# Substitutions in a minibinder against an ABC transporter permease

The target is an ABC transporter permease from Betaproteobacteria, possibly a single domain of it.

Target sequence: MGGNALSYTTVRLTDRNFHRFAADTVSKLRSLLPGRKISAIEAYRSKSDFGDLDVLVESSDYDPFKAAEALGAIEIVRNGPVTSIGVVVRPELGLLHGNVFQVDLIAIDEPSFDYAKGYFAFNDLGNLVGRIAHAMGVSHRHDGLYFYVRDGDYKFREICLTKDHALALAFLGFSLERFAQGFETLEEIFRFVGNSPFFNSDIFLLENRNAVSRVRDRKRKTYTAFLSWCELHHELPQFPFPEDKAAWQPRIEEYFPHFNHEHAAALQDLSNQRLAKEKFNGALVASLTGLEGKALGELMKRIKTSFGGPEALRSEVLGITEEALRQRILDTHTAMLNDRP

Starting binder: MSEPTITLEGVKRDREEGLVEATVLVDGPRRDLHNSGFEVVRRNHEEIRDLLREEGLFDATMSDEDPPQITDHPDPDKIRLVLRFSEEQAPR

The two are predicted to dock like this:
């Protein structure tokens, strides 16, 4: 979606023209939105040309359409928190008259803003760091570092470990001091990733990725360049990741003191959900009423509604006797039959 | 009860790659930026799962590295989600 979200054909800006345009764009946004966090995404220093400009804007009471108008947008496309606009750039520095450049205005809530600034910095670095995070049993997202509590194949709950990007990098084994210096070249970014004590080149190989990740990252030139770079650098660490990601939990507990309590609470809630389903389910209702198909589905809905919805049902079902539950099912069935017009 | 209405707009499959992309429409107020695609899926979990089951995606697992994507819908009372799955997960 990046530099091709618009219907207009867009141009690339050279290094000097880009930085002048970016400074002007941010200045206009700051005048329109005084006191608001606004930041252009930082790239590596030797990058010679740019297909778009990405600007983070703190989302509190923010109207992206007013911002787009103030920037002179001739086209506006929204996709979730991203507002992509086309801006006609001046031809004075090698651009053709009437050329269109893409600007992405990325709305980020205030608690996540600094994390997102670090995540999006330096091209695809956040994606590469995210692969190491995944191997450590956590998720490095633009809005924070997360741990997922799973129920089989689906995510039951997410626990925010931190919105402090520096702390996340430290947990993931990256040098905060090195990150703060920025990078001259793409190779310096690759070296930063490869110098992690938790680096292993095998976790990046496409054959070791699931289908979703494989298809996505195969299309990213930075990712495939990284793979090629790793093939030439056999001196890099090859951390022996444990088979069971639970091995990382002591480190998570050390870095994020709230994790133990929140994790235990999530596991208890999951256990309660499972117990509630064992106690109240379609098989029980069918056995008590003789209903099947649509009629059973209708009664199940009525029962859930009579408790105040699915969450209230789970809470109350655990607190009543099996006899009371059975009677409630039968009473609801009778009421359903009496509602016949 | 003012629960959102959930419908399946379509499914795209790349069988060579084992990739499935499901587009789900959630008919309800547009959520603020604090509500992620994970939260929308979690809140509507049972209905989304039932829709995906009819397409053979019952046990498909969303990637930890590729969260559900919210995309624009012309109607401000609707949210469009793009969910991506690996068919290499157990079918059923």
């Amino acid at each position: 979606m990046g530099g091709n979200a618009l219907s207009y054909t867009t141009v690339r800006l050279t290094d000097r023209n880009f930085h002048r345009f970016a400074a002007d764009t941010v200045s206009k946004l700051r005048s329109l939105l005084p006191g608001r966090k606004i930041s252009a995404i930082e790239a590596y220093r030797s990058k010679s040309d740019f297909g778009d400009l990405d600007v983070l804007v703190e989302s509190s009471d923010y109207d992206p359409f007013k911002a787009a108008e103030a920037l002179g947008a001739i086209e506006i496309v929204r996709n979730g928190p991203v507002t992509s606009i086309g801006v006609v750039v001046r031809p004075e520095l090698g651009l053709l008259h009437g050329n269109v450049f893409q600007v992405d205005l990325i709305a980020i809530d205030e608690p996540s803003f600094d994390y997102a600034k670090g995540y999006f910095a330096f091209n695809d670095l956040g994606n590469l760091v995210g692969r190491i995070a995944h191997a450590m049993g956590v998720s490095h997202r633009h809005d924070g570092l997360y741990f997922y509590v799973r129920d089989g194949d689906y995510k039951f709950r997410e626990i925010c470990l931190t919105k402090d990007h520096a702390l996340a990098l430290a947990f993931l084994g990256f040098s905060l001091e090195r990150f703060a210096q920025g990078f001259e070249t793409l190779e310096e970014i690759f070296r930063f990733v490869g110098n992690s004590p938790f680096f292993n080149s095998d976790i990046f190989l496409l054959e070791n990725r699931n289908a979703v990740s494989r298809v996505r990252d195969r299309k990213r030139k930075t990712y495939t360049a990284f793979l090629s770079w790793c093939e030439l650098h056999h001196e890099l660490p090859q951390f022996p990741f444990p088979e069971d990601k639970a091995a990382w939990q002591p480190r998570i507990e050390e870095y994020f003191p709230h994790f133990n309590h929140e994790h235990a609470a999530a596991l208890q809630d999951l256990s309660n959900q499972r117990l509630a389903k064992e106690k109240f389910n379609g098989a029980l209702v069918a056995s008590l009423t003789g209903l099947e198909g649509k009629a059973l589905g209708e009664l199940m809905k009525r029962i859930k509604t009579s408790f105040g919805g699915p969450e209230a049902l789970r809470s109350e079902v655990l607190g009543i006797t099996e006899e009371a539950l059975r009677q409630r099912i039968l009473d609801t069935h009778t009421a359903m039959l009496n509602d016949r017009p | 009860m003012s629960e959102p209405t959930i419908t399946l707009e379509g499914v795209k499959r790349d069988r060579e790659e084992g990739l499935v992309e499901a587009t789900v429409l959630v008919d309800g107020p547009r959520r603020d930026l604090h509500n992620s695609g994970f939260e929308v899926v979690r809140r509507n979990h049972e209905e989304i799962r039932d829709l995906l089951r009819e397409e053979g995606l019952f046990d498909a697992t969303m990637s930890d590295e590729d969260p559900p994507q919210i995309t624009d819908h012309p109607d401000p009372d609707k949210i469009r989600l793009v969910l991506r799955f690996s068919e290499e997960q157990a079918p059923r």

All structures and binding effects here are computed estimates, untested by experiment.

## 1. Positions 64 and 85

The binder takes glutamate in place of Asp64, which forms salt bridges with target Arg150 and Lys155, and aspartate in place of Phe85, which grazes target Val212. Honestly, the prediction looks like a step backward, so the starting design remains the current lead. No reliable pose emerges. Either the longer acid or a new charge on a binder strand could be responsible.

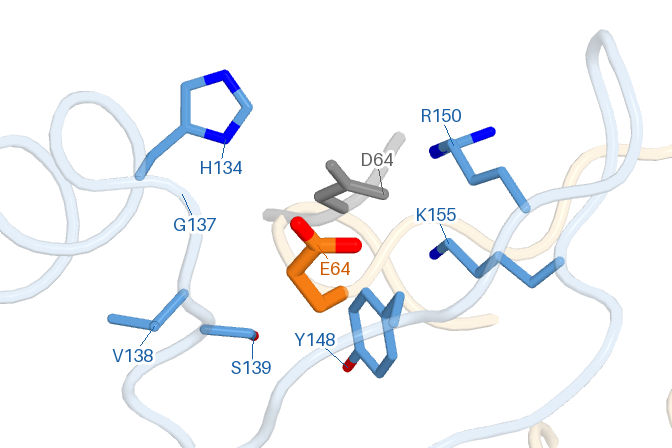
Glu64, overlaid on the earlier pose, near target Arg150 and Lys155 (old side chain gray, new orange, target blue). The close-ups each come from a single predicted structure, whose polar contacts are dashed; the discussion ignores those that don't recur across predictions.

## 2. Positions 42 and 63

Methionine goes in place of Arg42, which brushes target Phe156, and phenylalanine in place of Ser63, which touches target Lys155 and Val212. Modelled affinity seems lower, and both are dropped. The complex is uncertain; a bulky ring may crowd the loop at 63.

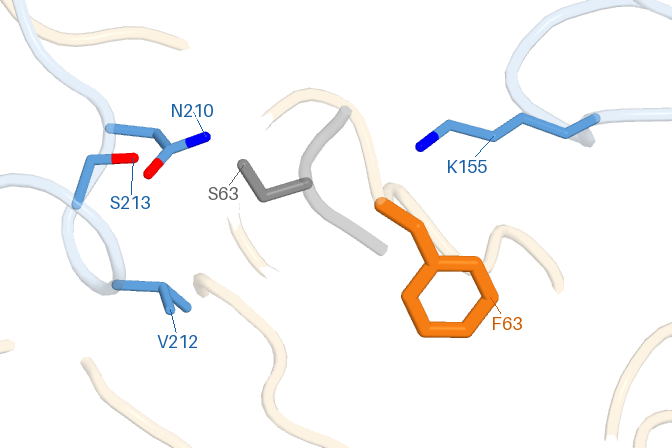
Phe63 in place of serine, with target Lys155, Val212 and Ser213.

## 3. Positions 19 and 91

This variant has valine in place of Leu19, which rests against target Val212 and Val215, and glutamate in place of Pro91, which makes no lasting contact. Introducing them increases predicted affinity, making this the current lead. Val19 covers target Ala211 and Val212, while Glu91 touches target His134 and hydrogen-bonds to Asn210. Either the nonpolar fit or the added bond could help.

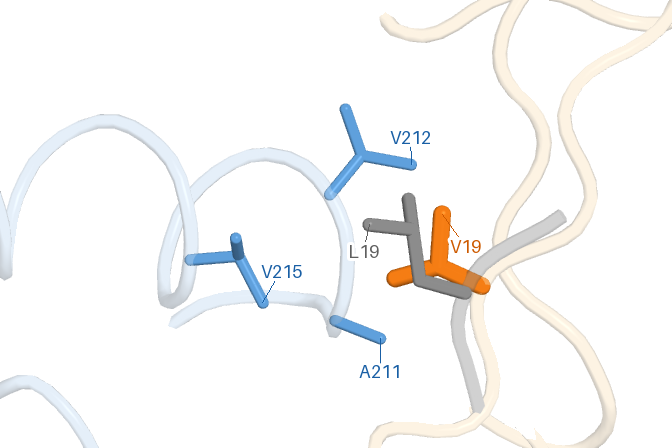
Val19 in place of leucine, with target Ala211, Val212 and Val215.

## 4. Positions 60 and 85

Next come valine in place of Ala60 and tyrosine in place of Phe85, residues that only skim target Asp153 and Val212, respectively. With these in place, the target is predicted to be engaged better, and both are kept. Neither adds a contact, but binder Arg42 settles against target Tyr154 and Phe156. Both new residues suit strands, so the benefit may be indirect.

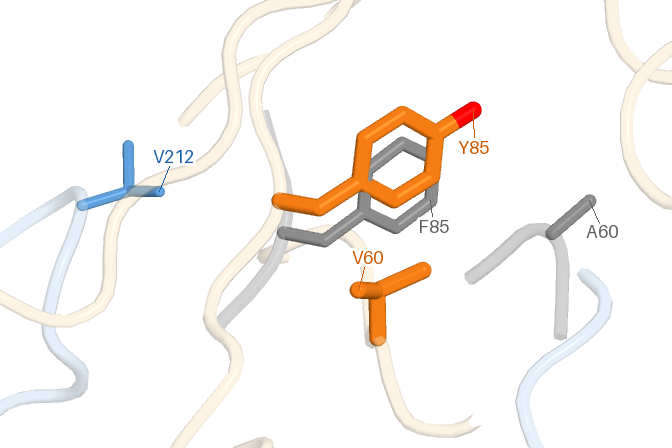
Tyr85 and Val60 in place of phenylalanine and alanine, with target Val212.

## 5. Positions 79 and 88

Valine goes in place of Ile79, which has no steady target contact, and lysine in place of Glu88, which pairs with target Arg214. Relative to the current lead, this variant probably binds better in the model, and it takes over. The salt bridge disappears, while binder Ser86 gains a hydrogen bond to target Asn210. These contacts do not clearly explain the gain.

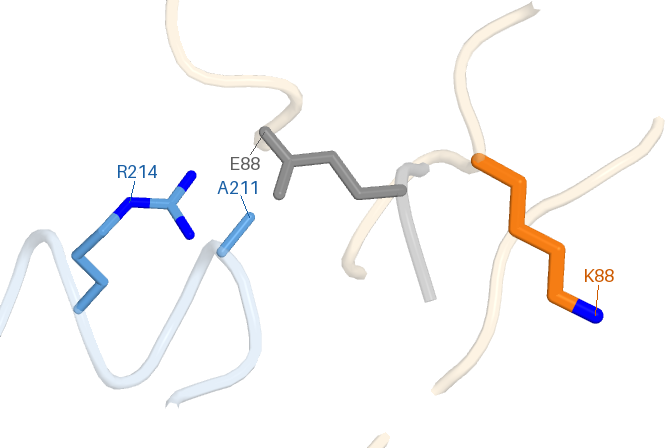
Lys88 in place of glutamate, with target Ala211 and Arg214.

## 6. Positions 17 and 66

The binder receives aspartate in place of Glu17 and leucine in place of Asp66. The old acids pair with target Arg218 and Arg216, respectively. The prediction looks like a large step backward, and both are discarded. No dependable pose remains. Shortening one acid and removing the other plausibly weakens the hold on this arginine-rich helix.

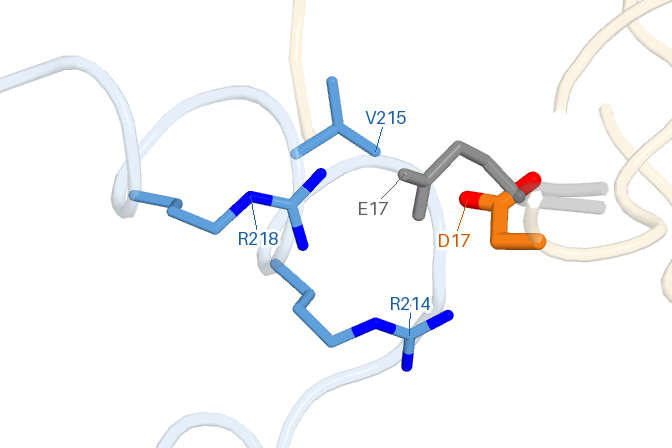
Asp17, overlaid on the earlier pose, near target Arg214, Val215 and Arg218.

## 7. Positions 66 and 85

Here alanine stands in place of Asp66, which contacts target Val212, Ser213 and Arg216, and histidine in place of Tyr85, which grazes Val212. Computed affinity seems far lower, so the current lead stands. The binder cannot be placed confidently. A second setback involving Asp66 suggests its charge matters, though His85 may contribute.

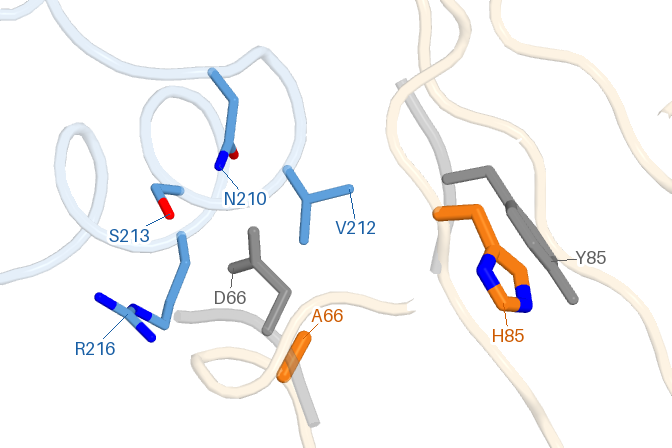
Ala66 and His85 in place of aspartate and tyrosine, with target Val212, Ser213 and Arg216.

## 8. Positions 65 and 86

Phenylalanine goes in place of Glu65, which bridges target Arg131 and Arg209, and isoleucine in place of Ser86, which hydrogen-bonds to target Asn210 and the backbone of Ala211 and Val212. Introducing them sharply decreases predicted affinity, and neither is kept. The pose is unresolved, perhaps because nonpolar side chains cannot satisfy these polar partners.

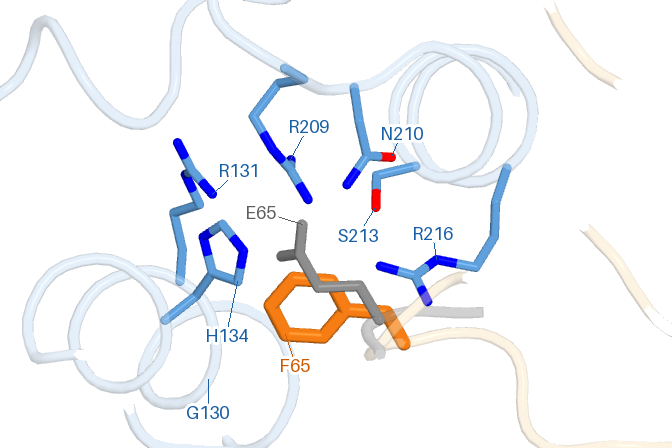
Phe65 in place of glutamate, with target Arg131, His134 and Arg209.

## 9. Positions 39 and 42

The first binder helix takes glycine in place of Glu39, which has no stable contact, and isoleucine in place of Arg42, which lies along target Tyr154, Lys155 and Phe156. The model now engages the target better, and this becomes the current lead. Ile42 packs against target Tyr148, Lys155, Arg157 and Glu158, while binder Asn35 gains hydrogen bonds to target Asp109, Ser112 and His142. Removing a positive charge beside basic residues may help, as may glycine's small size.

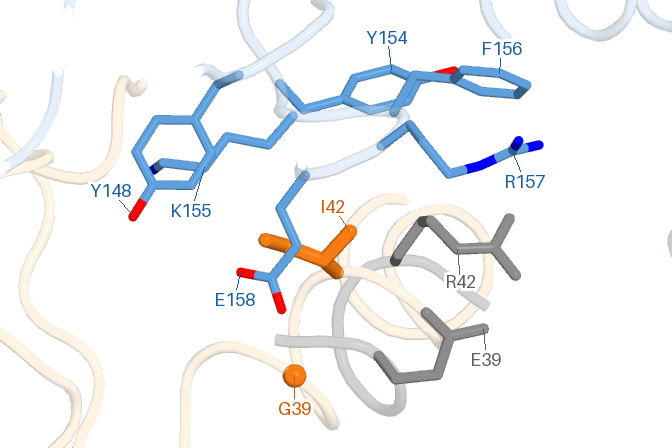
Ile42 and Gly39 in place of arginine and glutamate, with target Tyr148, Lys155, Arg157 and Glu158.

## 10. Positions 46 and 64

This variant carries glycine in place of Glu46, which pairs with target Lys277, and glutamate in place of Asp64, which pairs with target Arg150 and Lys155. It is predicted to bind far worse than the current lead and is set aside. Gly46 makes no steady contact, and Glu64 keeps only the Arg150 salt bridge. The lost charge pairs are a likely cause; glycine may also loosen the helix.

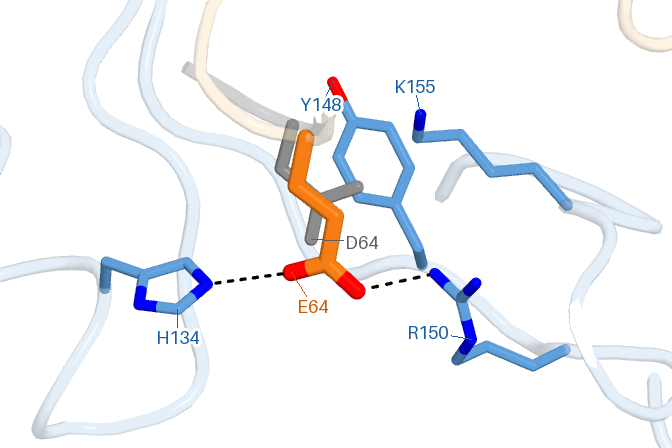
Glu64 in place of aspartate, with target His134, Arg150 and Lys155.

## 11. Positions 38 and 86

Methionine goes in place of Phe38, which leans on target Arg141, and alanine in place of Ser86, which hydrogen-bonds along target Asn210 to Val212. Honestly, the prediction looks like a wash, and the current lead stays. Met38 additionally reaches target Tyr148 and Lys155, while Ala86 loses the hydrogen bonds. The effects may cancel, or both may be small.

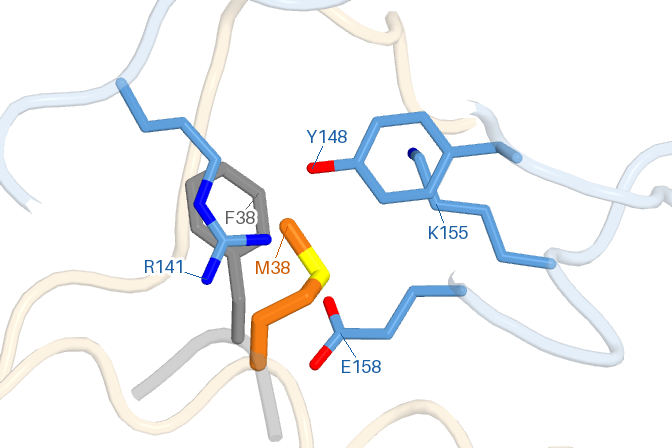
Met38 in place of phenylalanine, with target Arg141, Tyr148 and Lys155.

## 12. Positions 13 and 45

The binder takes valine in place of Arg13, which has no steady target contact, and arginine in place of His45, which rests on target Tyr154 and Phe156. Modelled affinity seems much lower, and both are dropped. The binder shifts, Arg45 finds no lasting partner, and binder Asn35 loses its bonds to target Asp109 and Ser112. Either substitution could drive the movement.

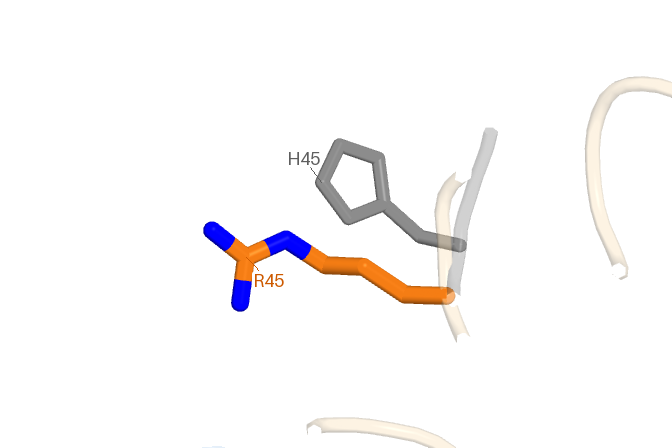
Arg45 in place of histidine, with the old binder overlaid on the new pose and no target residue nearby.

## 13. Positions 35 and 64

Isoleucine goes in place of Asn35, which hydrogen-bonds to target Asp109, Ser112 and His142, and glutamine in place of Asp64, the partner of target Arg150 and Lys155. Introducing them greatly decreases predicted affinity, leaving the current lead unchanged. No trustworthy pose results. Isoleucine lacks a polar side chain and glutamine lacks charge, so two anchors may weaken together.

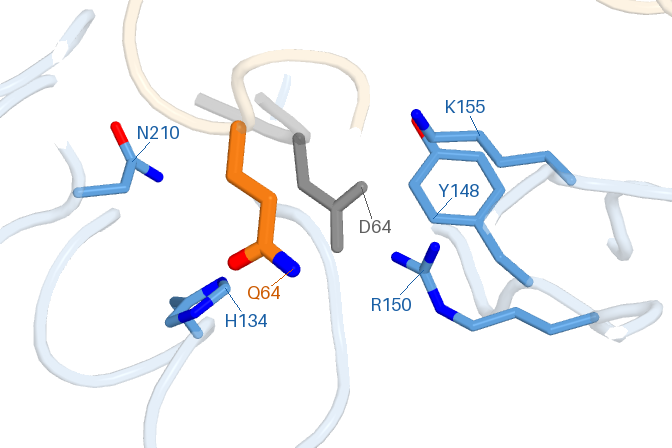
Gln64, overlaid on the earlier pose, near target Arg150 and Lys155.

## 14. Positions 45 and 53

Arginine again appears in place of His45, the neighbor of target Tyr154 and Phe156, now with alanine in place of Arg53, which makes no steady contact. The target is predicted to be engaged about as well as by the current lead, which is retained. Arg45 touches Phe156 and hydrogen-bonds to target Gln273. Arginine therefore seems tolerable here, casting suspicion on Val13 in variant 12.

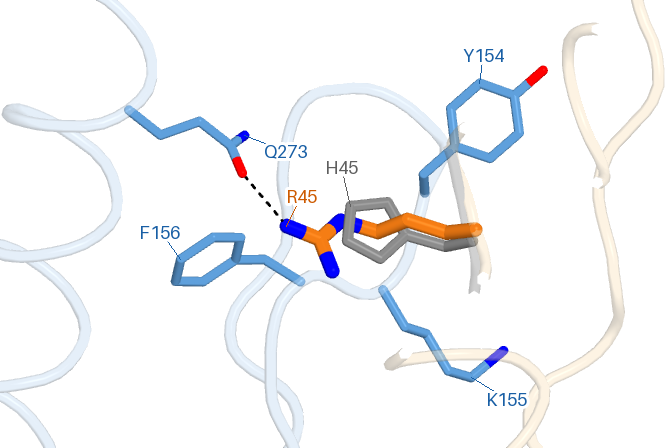
Arg45 in place of histidine, with target Tyr154, Phe156 and Gln273.

## 15. Positions 13 and 23

Two binder strands receive valine, in place of Arg13 and in place of Thr23; neither old residue steadily touches the target. Relative to the current lead, predicted binding is far worse, and both are rejected. The pose is uncertain, and direct contacts offer no explanation. Both Val13 variants fare badly, so Arg13 may support the binder's fold.

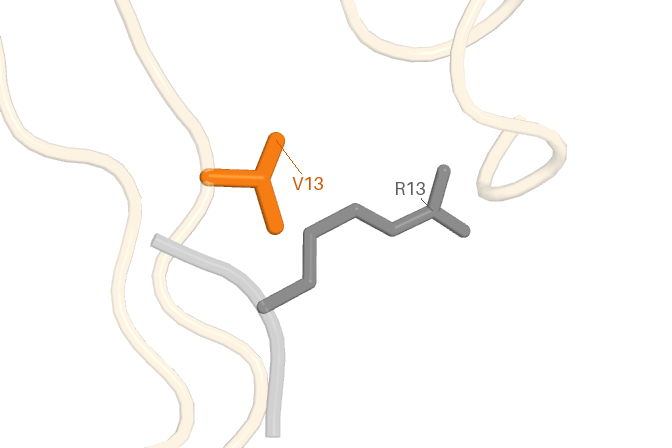
Val13, overlaid on the earlier pose, with no target residue nearby.

## 16. Positions 64 and 72

Leucine goes in place of Asp64, which pairs with target Arg150 and Lys155, and tyrosine in place of Asp72, which lies against target Arg78. The prediction looks like a major step backward, and neither is adopted. No convincing pose emerges. Every variant replacing Asp64 loses ground, suggesting that both its charge and its length matter, although none changes it alone.

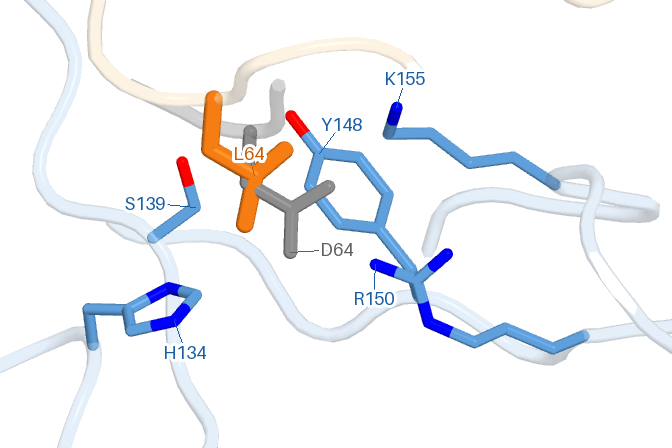
Leu64, overlaid on the earlier pose, near target Tyr148, Arg150 and Lys155.

## What the predictions favor

The best design is variant 9, predicted to bind far better than the start. It carries Val19, Gly39, Ile42, Val60, Val79, Tyr85, Lys88 and Glu91.

Final binder: MSEPTITLEGVKRDREEGVVEATVLVDGPRRDLHNSGFGVVIRNHEEIRDLLREEGLFDVTMSDEDPPQITDHPDPDKVRLVLRYSEKQAER

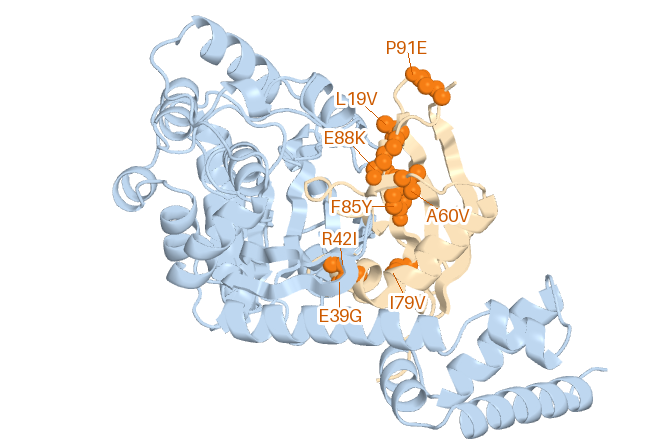
The final complex, target pale blue and binder pale orange, with substituted side chains as orange spheres.

The predictions favor acids facing this target's many basic residues. The binder's Asp64, Glu65 and Asp66 loop meets target Arg150, Lys155, Arg131, Arg209 and Arg216, while binder Glu17 and Glu46 reach target Arg218 and Lys277.

Compact nonpolar side chains suit binder position 19, against target Ala211 and Val212, and position 42, against target Tyr148 and Lys155. Binder Asn35 and Ser86 supply hydrogen bonds, though alanine at 86 is tolerated alongside Met38, and arginine can serve at 45.

Because all substitutions come in pairs, individual assignments remain inferences. The models nevertheless argue against neutralizing or resizing the interface acids of the final design, adding bulk at binder positions 63 or 86, removing the polar group at 35, or putting valine in place of Arg13.